# Binder design against an ImmA/IrrE family metallo-endopeptidase

A glutamate set between histidines, in the HExxH motif typical of zinc peptidases, is the landmark of this site. The target is an ImmA/IrrE family metallo-endopeptidase from Mycetocola reblochoni, and the binder is an 81-residue miniprotein. All structures and outcomes here are a model's predictions, not laboratory measurements.

Target sequence: MIGGVVRELVAYAARRGLSIHGAHLPDPYLGYYEHAQARIWYSLDLTRAERRVVVAHELGHARYGHTCDSPREERQADRFAAQLLIRPRDYEQAERVSADAHAIAEELNVTPRLVEVYRVHCLHQIKPLLSHA

Starting binder: MFLADEVAASGKYTEEEYRRLMEAYLEALTRGDLEEIERAYRALAEAVGQEPSEEKIRLAKELASFYLGPGSEALLARYSR

A model of the two together, with the target as the first chain:
């Protein structure tokens, strides 16, 4: 899929009446979800991988109807983004090549931080063929 | 709201306060209110101890003047490079 990361996220957003916009934000601000307006914003200074992760994170806020950014809601949005963007099969294949989080992130077109989120919160829910699945 | 990890560690404001600042800025962008865009951008940057970027303020004002017209998506794509 040329044009990449955003097409599947745009489709997800569209099915839920959400719009996605870019804006110039001061450096530490990466994205924002406007609950009342059903709008998602991302920083125009992000790389493609960062944009994908940030938009998925804000979609997590939208999915759960978050109206504040408590640590719990942020973790829930992070977990949502990891589950949306990192498929177990793709993760397993990337990890076989290298266990380095930066190498995995590059292969999966996400951020190393999201790889760590996946490892902590999602990895234990892999394959129903495993005893722990 | 998604912030870089160092901002989360600063803990300068409550999360509601950060949201209010962000919403003021985004509202100013969607309205094309150039004076409010500048004021709100500076408040947002200062809330996290960042020096406001004059270049980003200028770019935000420039993009906001195009948000009111049908060509805004094309301009955003150009500035995303």
């Amino acid at each position: 899929m040329i044009g990449g990361v955003v097409r599947e996220l745009v489709a997800y957003a569209a099915r839920r009446g959400l719009s996605i916009h870019g804006a110039h934000l001061p450096d530490p601000y990466l994205g924002y979800y406007e609950h009342a307006q059903a709008r998602i914003w991302y920083s125009l200074d992000l790389t493609r991988a960062e944009r994908r992760v940030v938009v998925a994170h804000e979609l997590g806020h939208a999915r759960y109807g978050h109206t504040c950014d408590s640590p719990r809601e942020e973790r829930q949005a992070d977990r949502f983004a990891a589950q949306l963007l990192i498929r177990p099969r793709d993760y397993e294949q990337a990890e076989r090549v290298s266990a380095d989080a930066h190498a995995i992130a590059e292969e999966l077109n996400v951020t190393p931080r999201l790889v760590e989120v996946y490892r902590v919160h999602c990895l234990h829910q892999i394959k129903p063929l495993l005893s722990h699945a | 709201m998604f912030l870089a990890d160092e901002v989360a560690a600063s803990g300068k404001y409550t999360e509601e306060e950060y949201r209010r600042l962000m919403e003021a800025y985004l509202e100013a962008l969607t309205r094309g209110d150039l004076e409010e865009i500048e004021r709100a951008y500076r408040a947002l940057a200062e809330a996290v101890g960042q020096e406001p970027s004059e270049e980003k303020i200028r770019l935000a004002k420039e993009l906001a003047s195009f948000y009111l017209g049908p060509g805004s998506e094309a301009l955003l794509a150009r500035y995303s490079r």

Each step mutates the parent, the best binder so far. Mutations come together, so explanations are inferences.

## The N-terminus and the motif helix

Step 1 is F2Y+E15R+S72N. Binder F2 pairs its backbone with target L30 and G31 and rests against V54 and H57. Binder E15 touches target D69 and hydrogen-bonds to the S70 backbone, while binder S72 is free. The modelled interface improves, and this becomes the parent. Y2 keeps the old contacts and adds hydrogen bonds to target R113 and, through its backbone, E58. Its hydroxyl may help, as may placing arginine beside acidic D69.

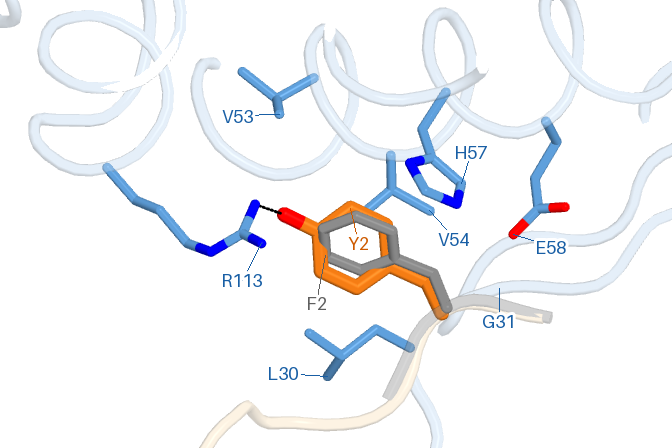
F2Y among target L30, G31, H57, E58 and R113, with the old side chain gray, the new one orange and target residues blue. The close-ups each come from a single predicted structure, whose polar contacts are dashed; only those that persist from model to model count as bonds in the text.

Step 2, Y2H+Q50N+L59H, replaces that tyrosine, along with binder residues touching target P28 and H24, respectively. It ranks lower. H2 keeps the backbone pairing but loses target R113, perhaps for lack of reach. N50 trades target P28 for the D27 backbone.

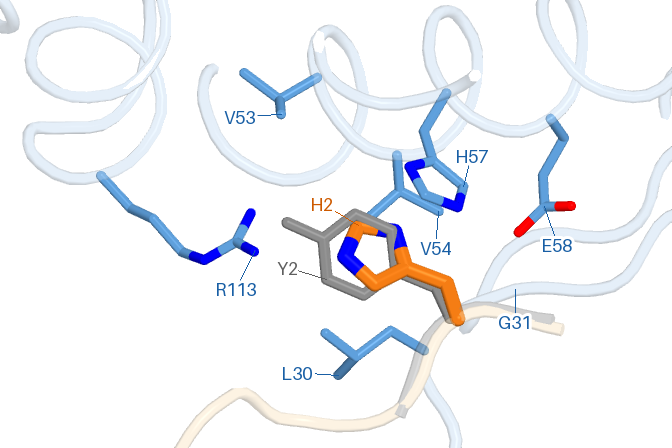
Y2H near target L30, H57 and R113.

## The target's exposed loop and strand

In step 3, A4F+M22R+Y25D, binder A4 starts backbone-bonded to target P28, M22 lies against target L25, Y29 and Y32, and Y25 touches target L25 and bonds to the H24 backbone. The predicted loss is large. The binder docks differently, with F4 disengaged, R22 reaching target G17, Q37 and A38, and D25 pairing with target R39. The new charges may suit the original, largely nonpolar patch poorly.

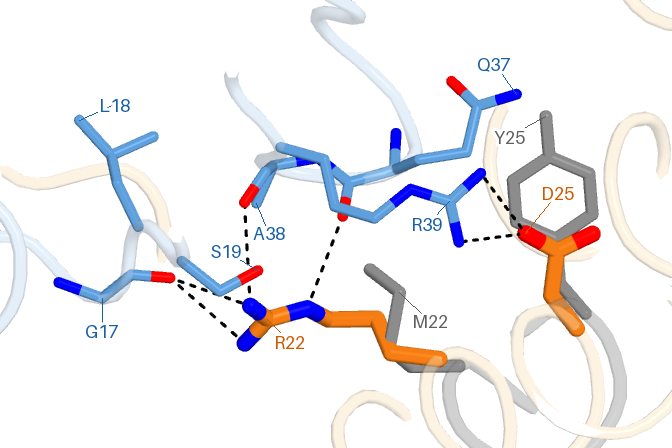
M22R+Y25D near target G17, Q37, A38 and R39, with the old binder laid onto the new pose.

Step 4 makes L44E+L59K+S80G. Binder L44 covers target P26 and Y29, L59 meets target H24, and S80 grazes target S19 to H21. The variant is far inferior by the score. E44 hydrogen-bonds to target Y29, but the binder moves and neighboring nonpolar contacts disappear. Burying a carboxylate against those rings is probably costly.

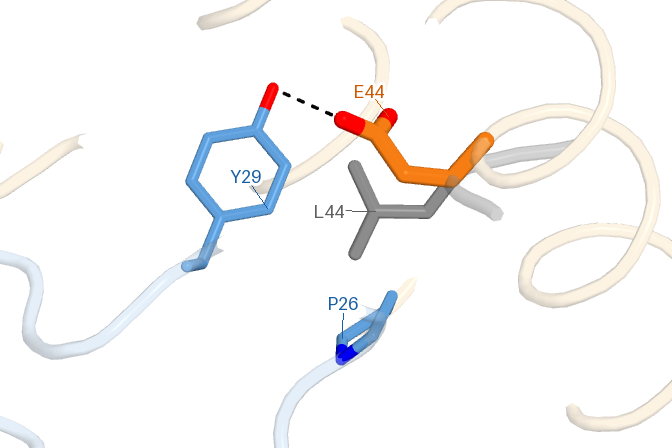
L44E beside target P26 and Y29.

Step 5 tries Y2A+L3R+L63A, changing the tyrosine at the motif helix, a leucine on target P28 and Y29, and a leucine skimming target G22, H24 and L44. It comes out far behind in the prediction. The binder slips: M1 takes over the pairing with target L30 and G31, A2 touches only target Y29, and R3 only P28. Without a ring, position 2 apparently cannot hold its place.

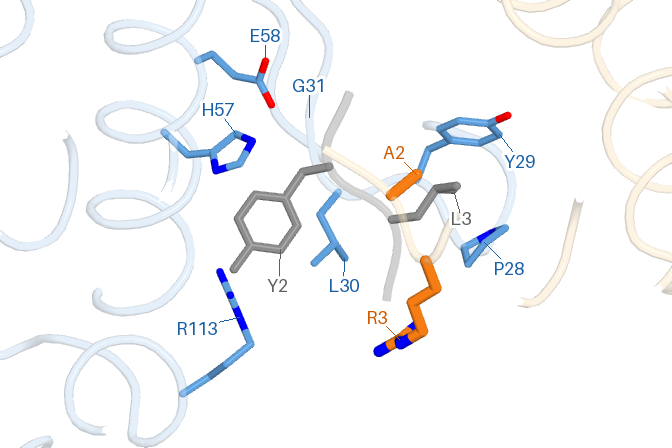
Y2A+L3R near target P28 to G31, H57 and R113.

## Around target Y32 and T67

Step 6 is L3E+R19S+Y25S. Binder L3 and Y25 flank the target's H24 to Y29 loop, while binder R19 touches target Y32 and C68 and hydrogen-bonds to the T67 backbone. The modelled interface deteriorates sharply. No reliable placement emerges, so new contacts cannot be read. Removing several bulky contact residues at once may be too much.

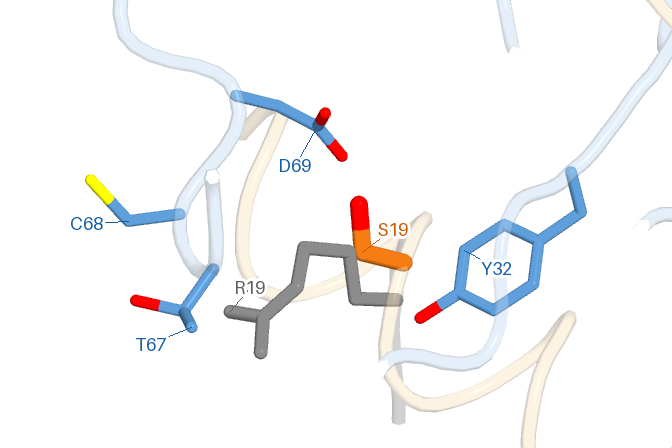
R19S near target Y32 and T67 to D69, with the variant laid onto the parent's pose.

Step 7, R19W+L59M+S80L, changes the same arginine, the leucine on target H24 and the peripheral serine. It ranks much lower. M59 retains target H24 and L80 makes only glancing contacts. W19 keeps target Y32 but loses T67 and C68, suggesting that a ring cannot replace arginine's long polar reach.

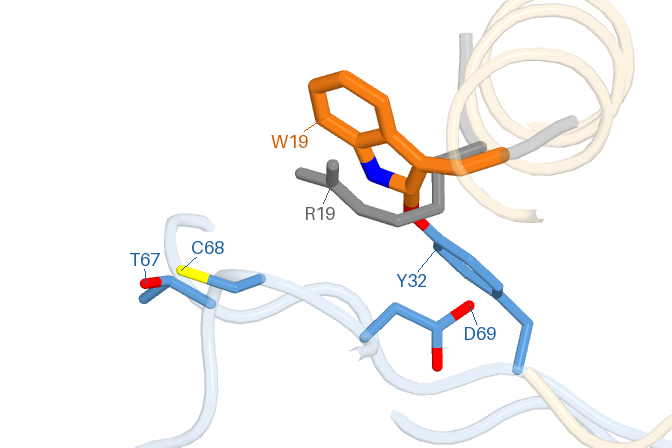
R19W near target Y32, T67 and C68.

Step 8 revisits those positions and contacts with R19F+L59Y+S80P. The result is a large predicted loss. F19 touches target Y32 and D69 but cannot donate a side-chain hydrogen bond to T67. Y59 stays on target H24, yet the binder shifts and Y2 loses its pairing with target L30. Proline could also disturb the binder's terminal helix.

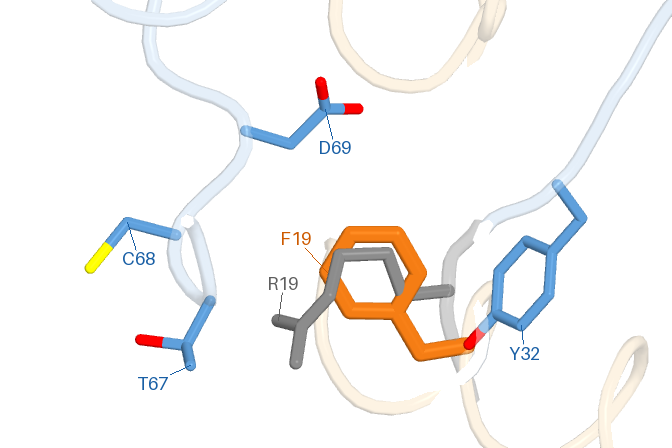
R19F near target Y32, T67 and D69.

## The rim around target D27

Step 9 combines V7W+L44F+K56M. Binder V7 and L44 sit on the target's P26 to Y29 stretch, and binder K56 forms salt bridges with target D27 and D45 while bonding to the L25 backbone. The variant falls far behind in the prediction. M56 touches only target H24, leaving the acids without their partner. W7 and F44 stay on the loop, but their bulk may help displace the binder.

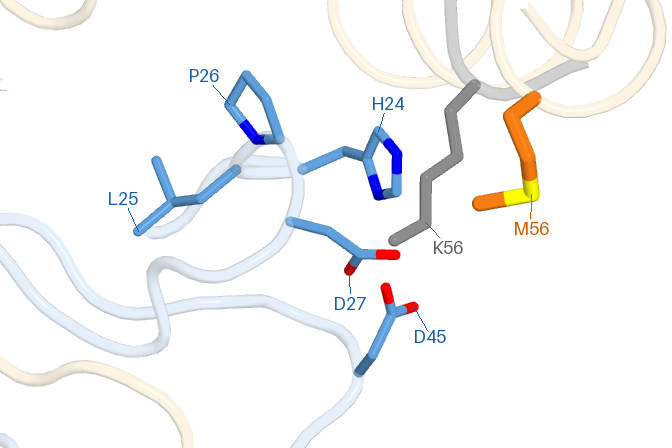
K56M near target H24, L25, D27 and D45.

## The strand face and its edges

Step 10 is Y2A+E23K+L26E. Besides the tyrosine at the motif helix, it changes binder E23, hydrogen-bonded to target Y32, and binder L26, which covers target Y32, E34 and W41. It is far inferior by the score. The model finds no convincing arrangement. Losing the ring and putting an acid beside target E34 are both plausible causes.

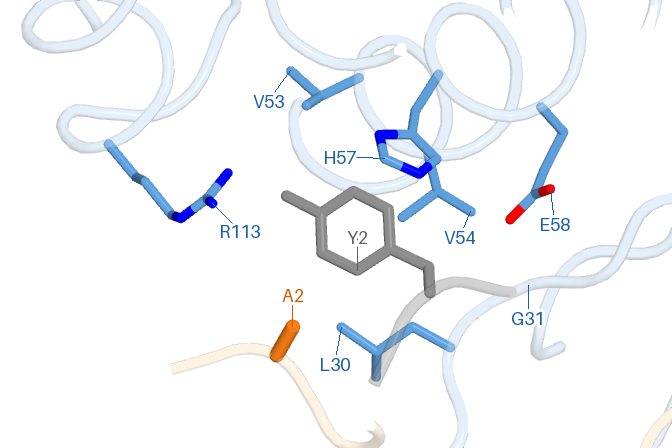
Y2A near target L30, H57 and R113, with the variant laid onto the parent's pose.

Step 11, E23K+A45N+A60T, alters the same partner of target Y32, plus alanines resting on target P26 and brushing H24. The modelled interface deteriorates greatly. K23 touches target Y32 without the hydrogen bond, N45 only grazes P26, and T60 meets H24. Binder K56 also loses the target L25 backbone. Lysine's inability to accept a hydrogen bond may contribute.

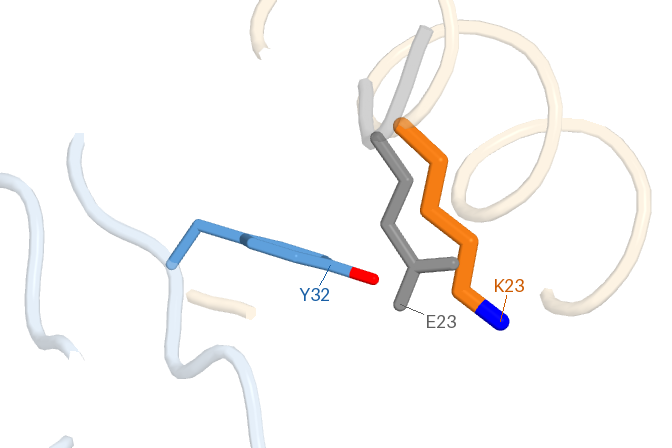
E23K beside target Y32.

Step 12 makes R19Q+Y25F+S80K, replacing the binder's links to the target T67 and H24 backbones and the peripheral serine. It ranks far lower. Q19 bonds to target Y32 instead, and F25 keeps target L25 without the H24 bond. Even these mild substitutions remove polar links that seem to position the binder's helix.

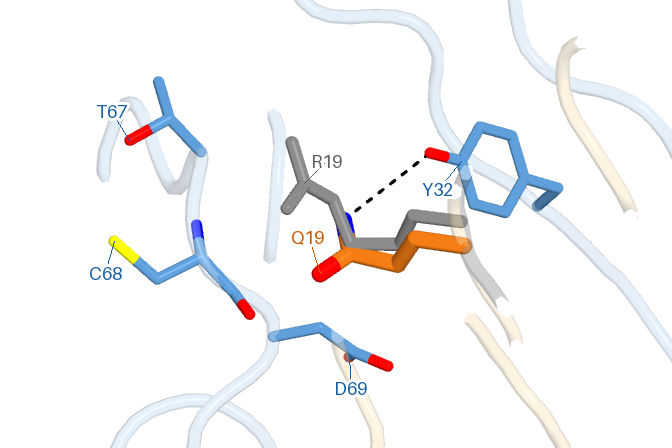
R19Q near target Y32, T67 and D69.

## The N-terminal segment and target P28

In step 13, Y2R+D5Y+Y25R, the outgoing tyrosines face target H57 and L25, respectively, and binder D5 forms a salt bridge with target R113. A large predicted loss follows. The binder cannot be placed with confidence. Removing an acid and adding a positive charge near target R113 may be unfavorable.

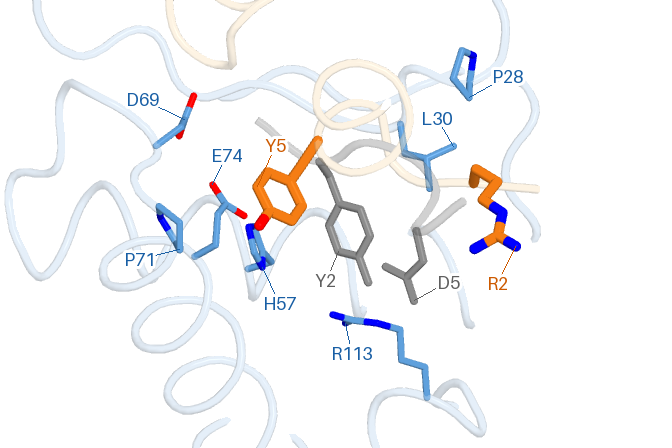
Y2R+D5Y near target L30, H57 and R113, with the variant laid onto the parent's pose.

Step 14 is A4S+V7A+A74E. Binder A4 bonds to the target P28 backbone, V7 touches that proline, and binder A74 has no stable contact. The variant comes out ahead in the prediction and becomes the parent. S4 and A7 both keep target P28, and binder E74 stays free. Binder M1 gains backbone hydrogen bonds to target H57, E58 and H61, though some loop contacts elsewhere disappear. Small side chains may let the N-terminus settle deeper.

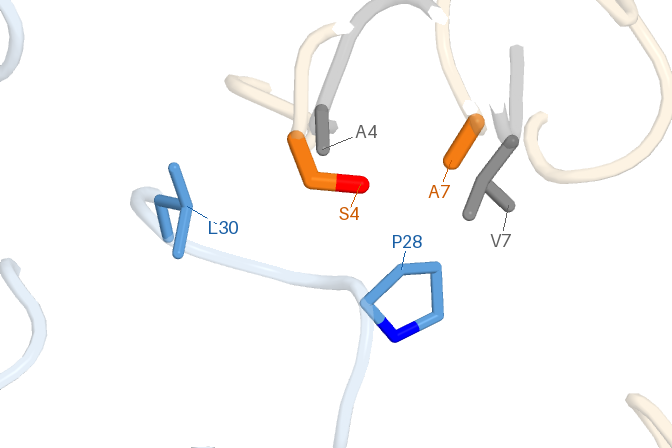
A4S+V7A beside target P28 and L30.

Step 15 tries M1A+M22E+A64P. Both methionines touch target Y29 and Y32, M1 also engages the motif and D69, and binder A64 is free. The ranking is essentially unchanged, so the parent stays. A1 retains backbone bonds to target H57 and D69 but loses E58 and H61. E22 hydrogen-bonds to both target tyrosines, so gains and losses may cancel.

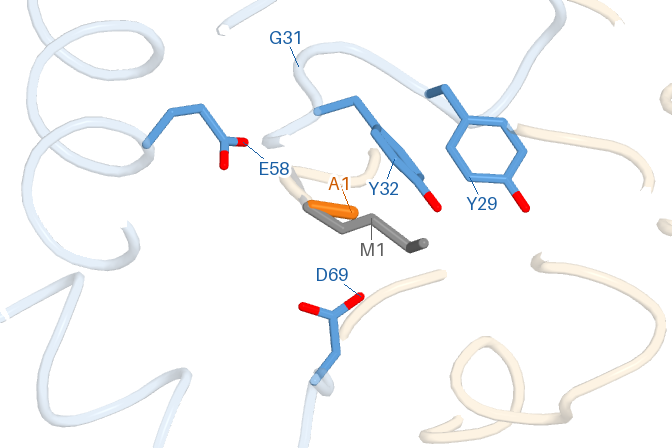
M1A near target Y29, Y32, E58 and D69.

Step 16, Y2Q+S4M+Y41R, replaces the tyrosine at the motif helix, the serine bonded to target P28 and a tyrosine on target P26. It is much inferior by the score. R41 gains bonds to the target H24 and L25 backbones, but Q2 touches only target Y29 and M4 loses P28. The N-terminal backbone pairing probably matters more than those gains.

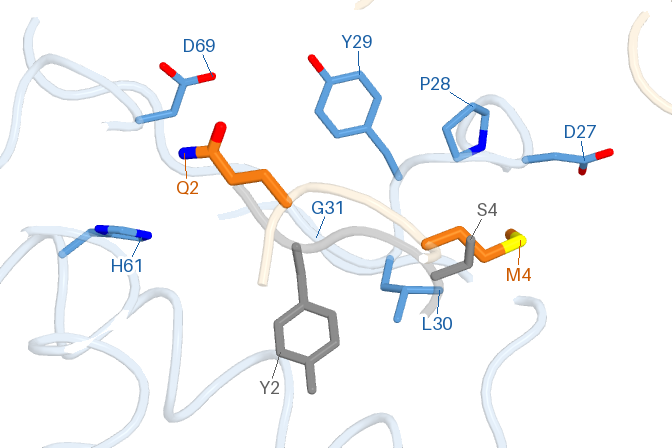
Y2Q+S4M near target P28 to G31 and H61.

Step 17 is Y13L+T14S+S80R. Binder Y13 contacts target P28 and Y29, T14 touches target D69, and S80 is now free. The modelled interface deteriorates. None of the replacements holds a contact, and binder M1 loses its bonds to target H57 and E58. The old residues at 13 and 14 may brace the N-terminus.

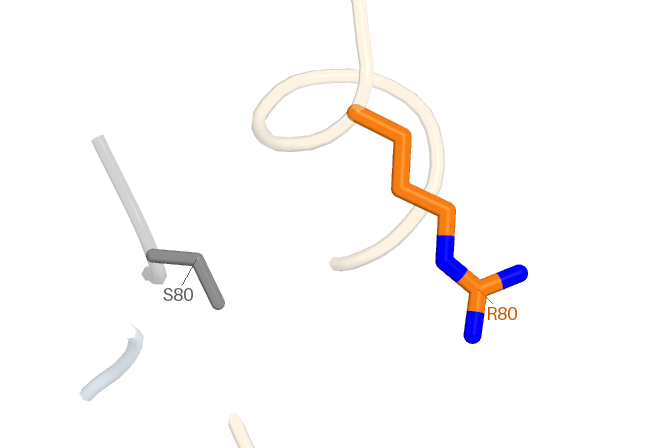
S80R with no target residue close enough to draw, the old binder laid onto the new pose.

## What the target wants

The best design comes from step 14 and carries F2Y+A4S+V7A+E15R+S72N+A74E. It ranks far above the start, with a confidently predicted interface.

Final binder: MYLSDEAAASGKYTREEYRRLMEAYLEALTRGDLEEIERAYRALAEAVGQEPSEEKIRLAKELASFYLGPGNEELLARYSR

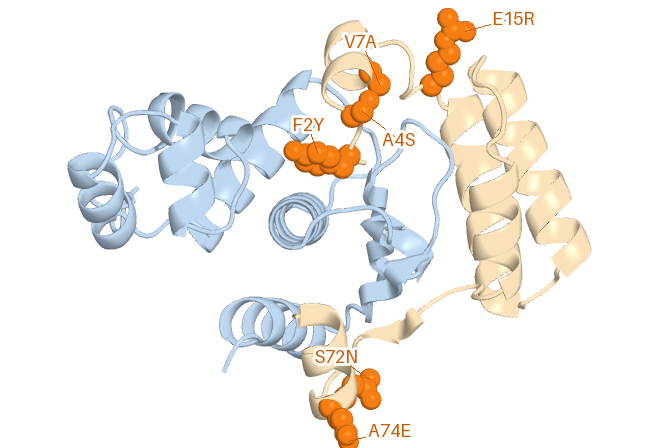
The final complex, with the target pale blue, the binder pale orange and side chains that differ from the start as orange spheres.

The predictions favor a binder N-terminus that reaches the motif and pairs with the target's P28, L30 and G31 backbone. Position 2 suits an aromatic ring, preferably tyrosine reaching target R113, and positions 4 and 7 suit small side chains. Binder L3, Y13, L26 and L44 supply nonpolar cover for the target's prolines and aromatic rings.

Polar links appear to fix the edges: binder R19 to target T67 and D69, E23 to Y32, Y25 to H24, and K56 to D27 and D45. Position 22 accepts methionine or, in the combination tried, glutamate.

Although no mutation is tested alone, the predictions argue against losing the ring at 2, adding bulk at 4 or 7, putting acids at 3, 26 or 44, and replacing those polar links.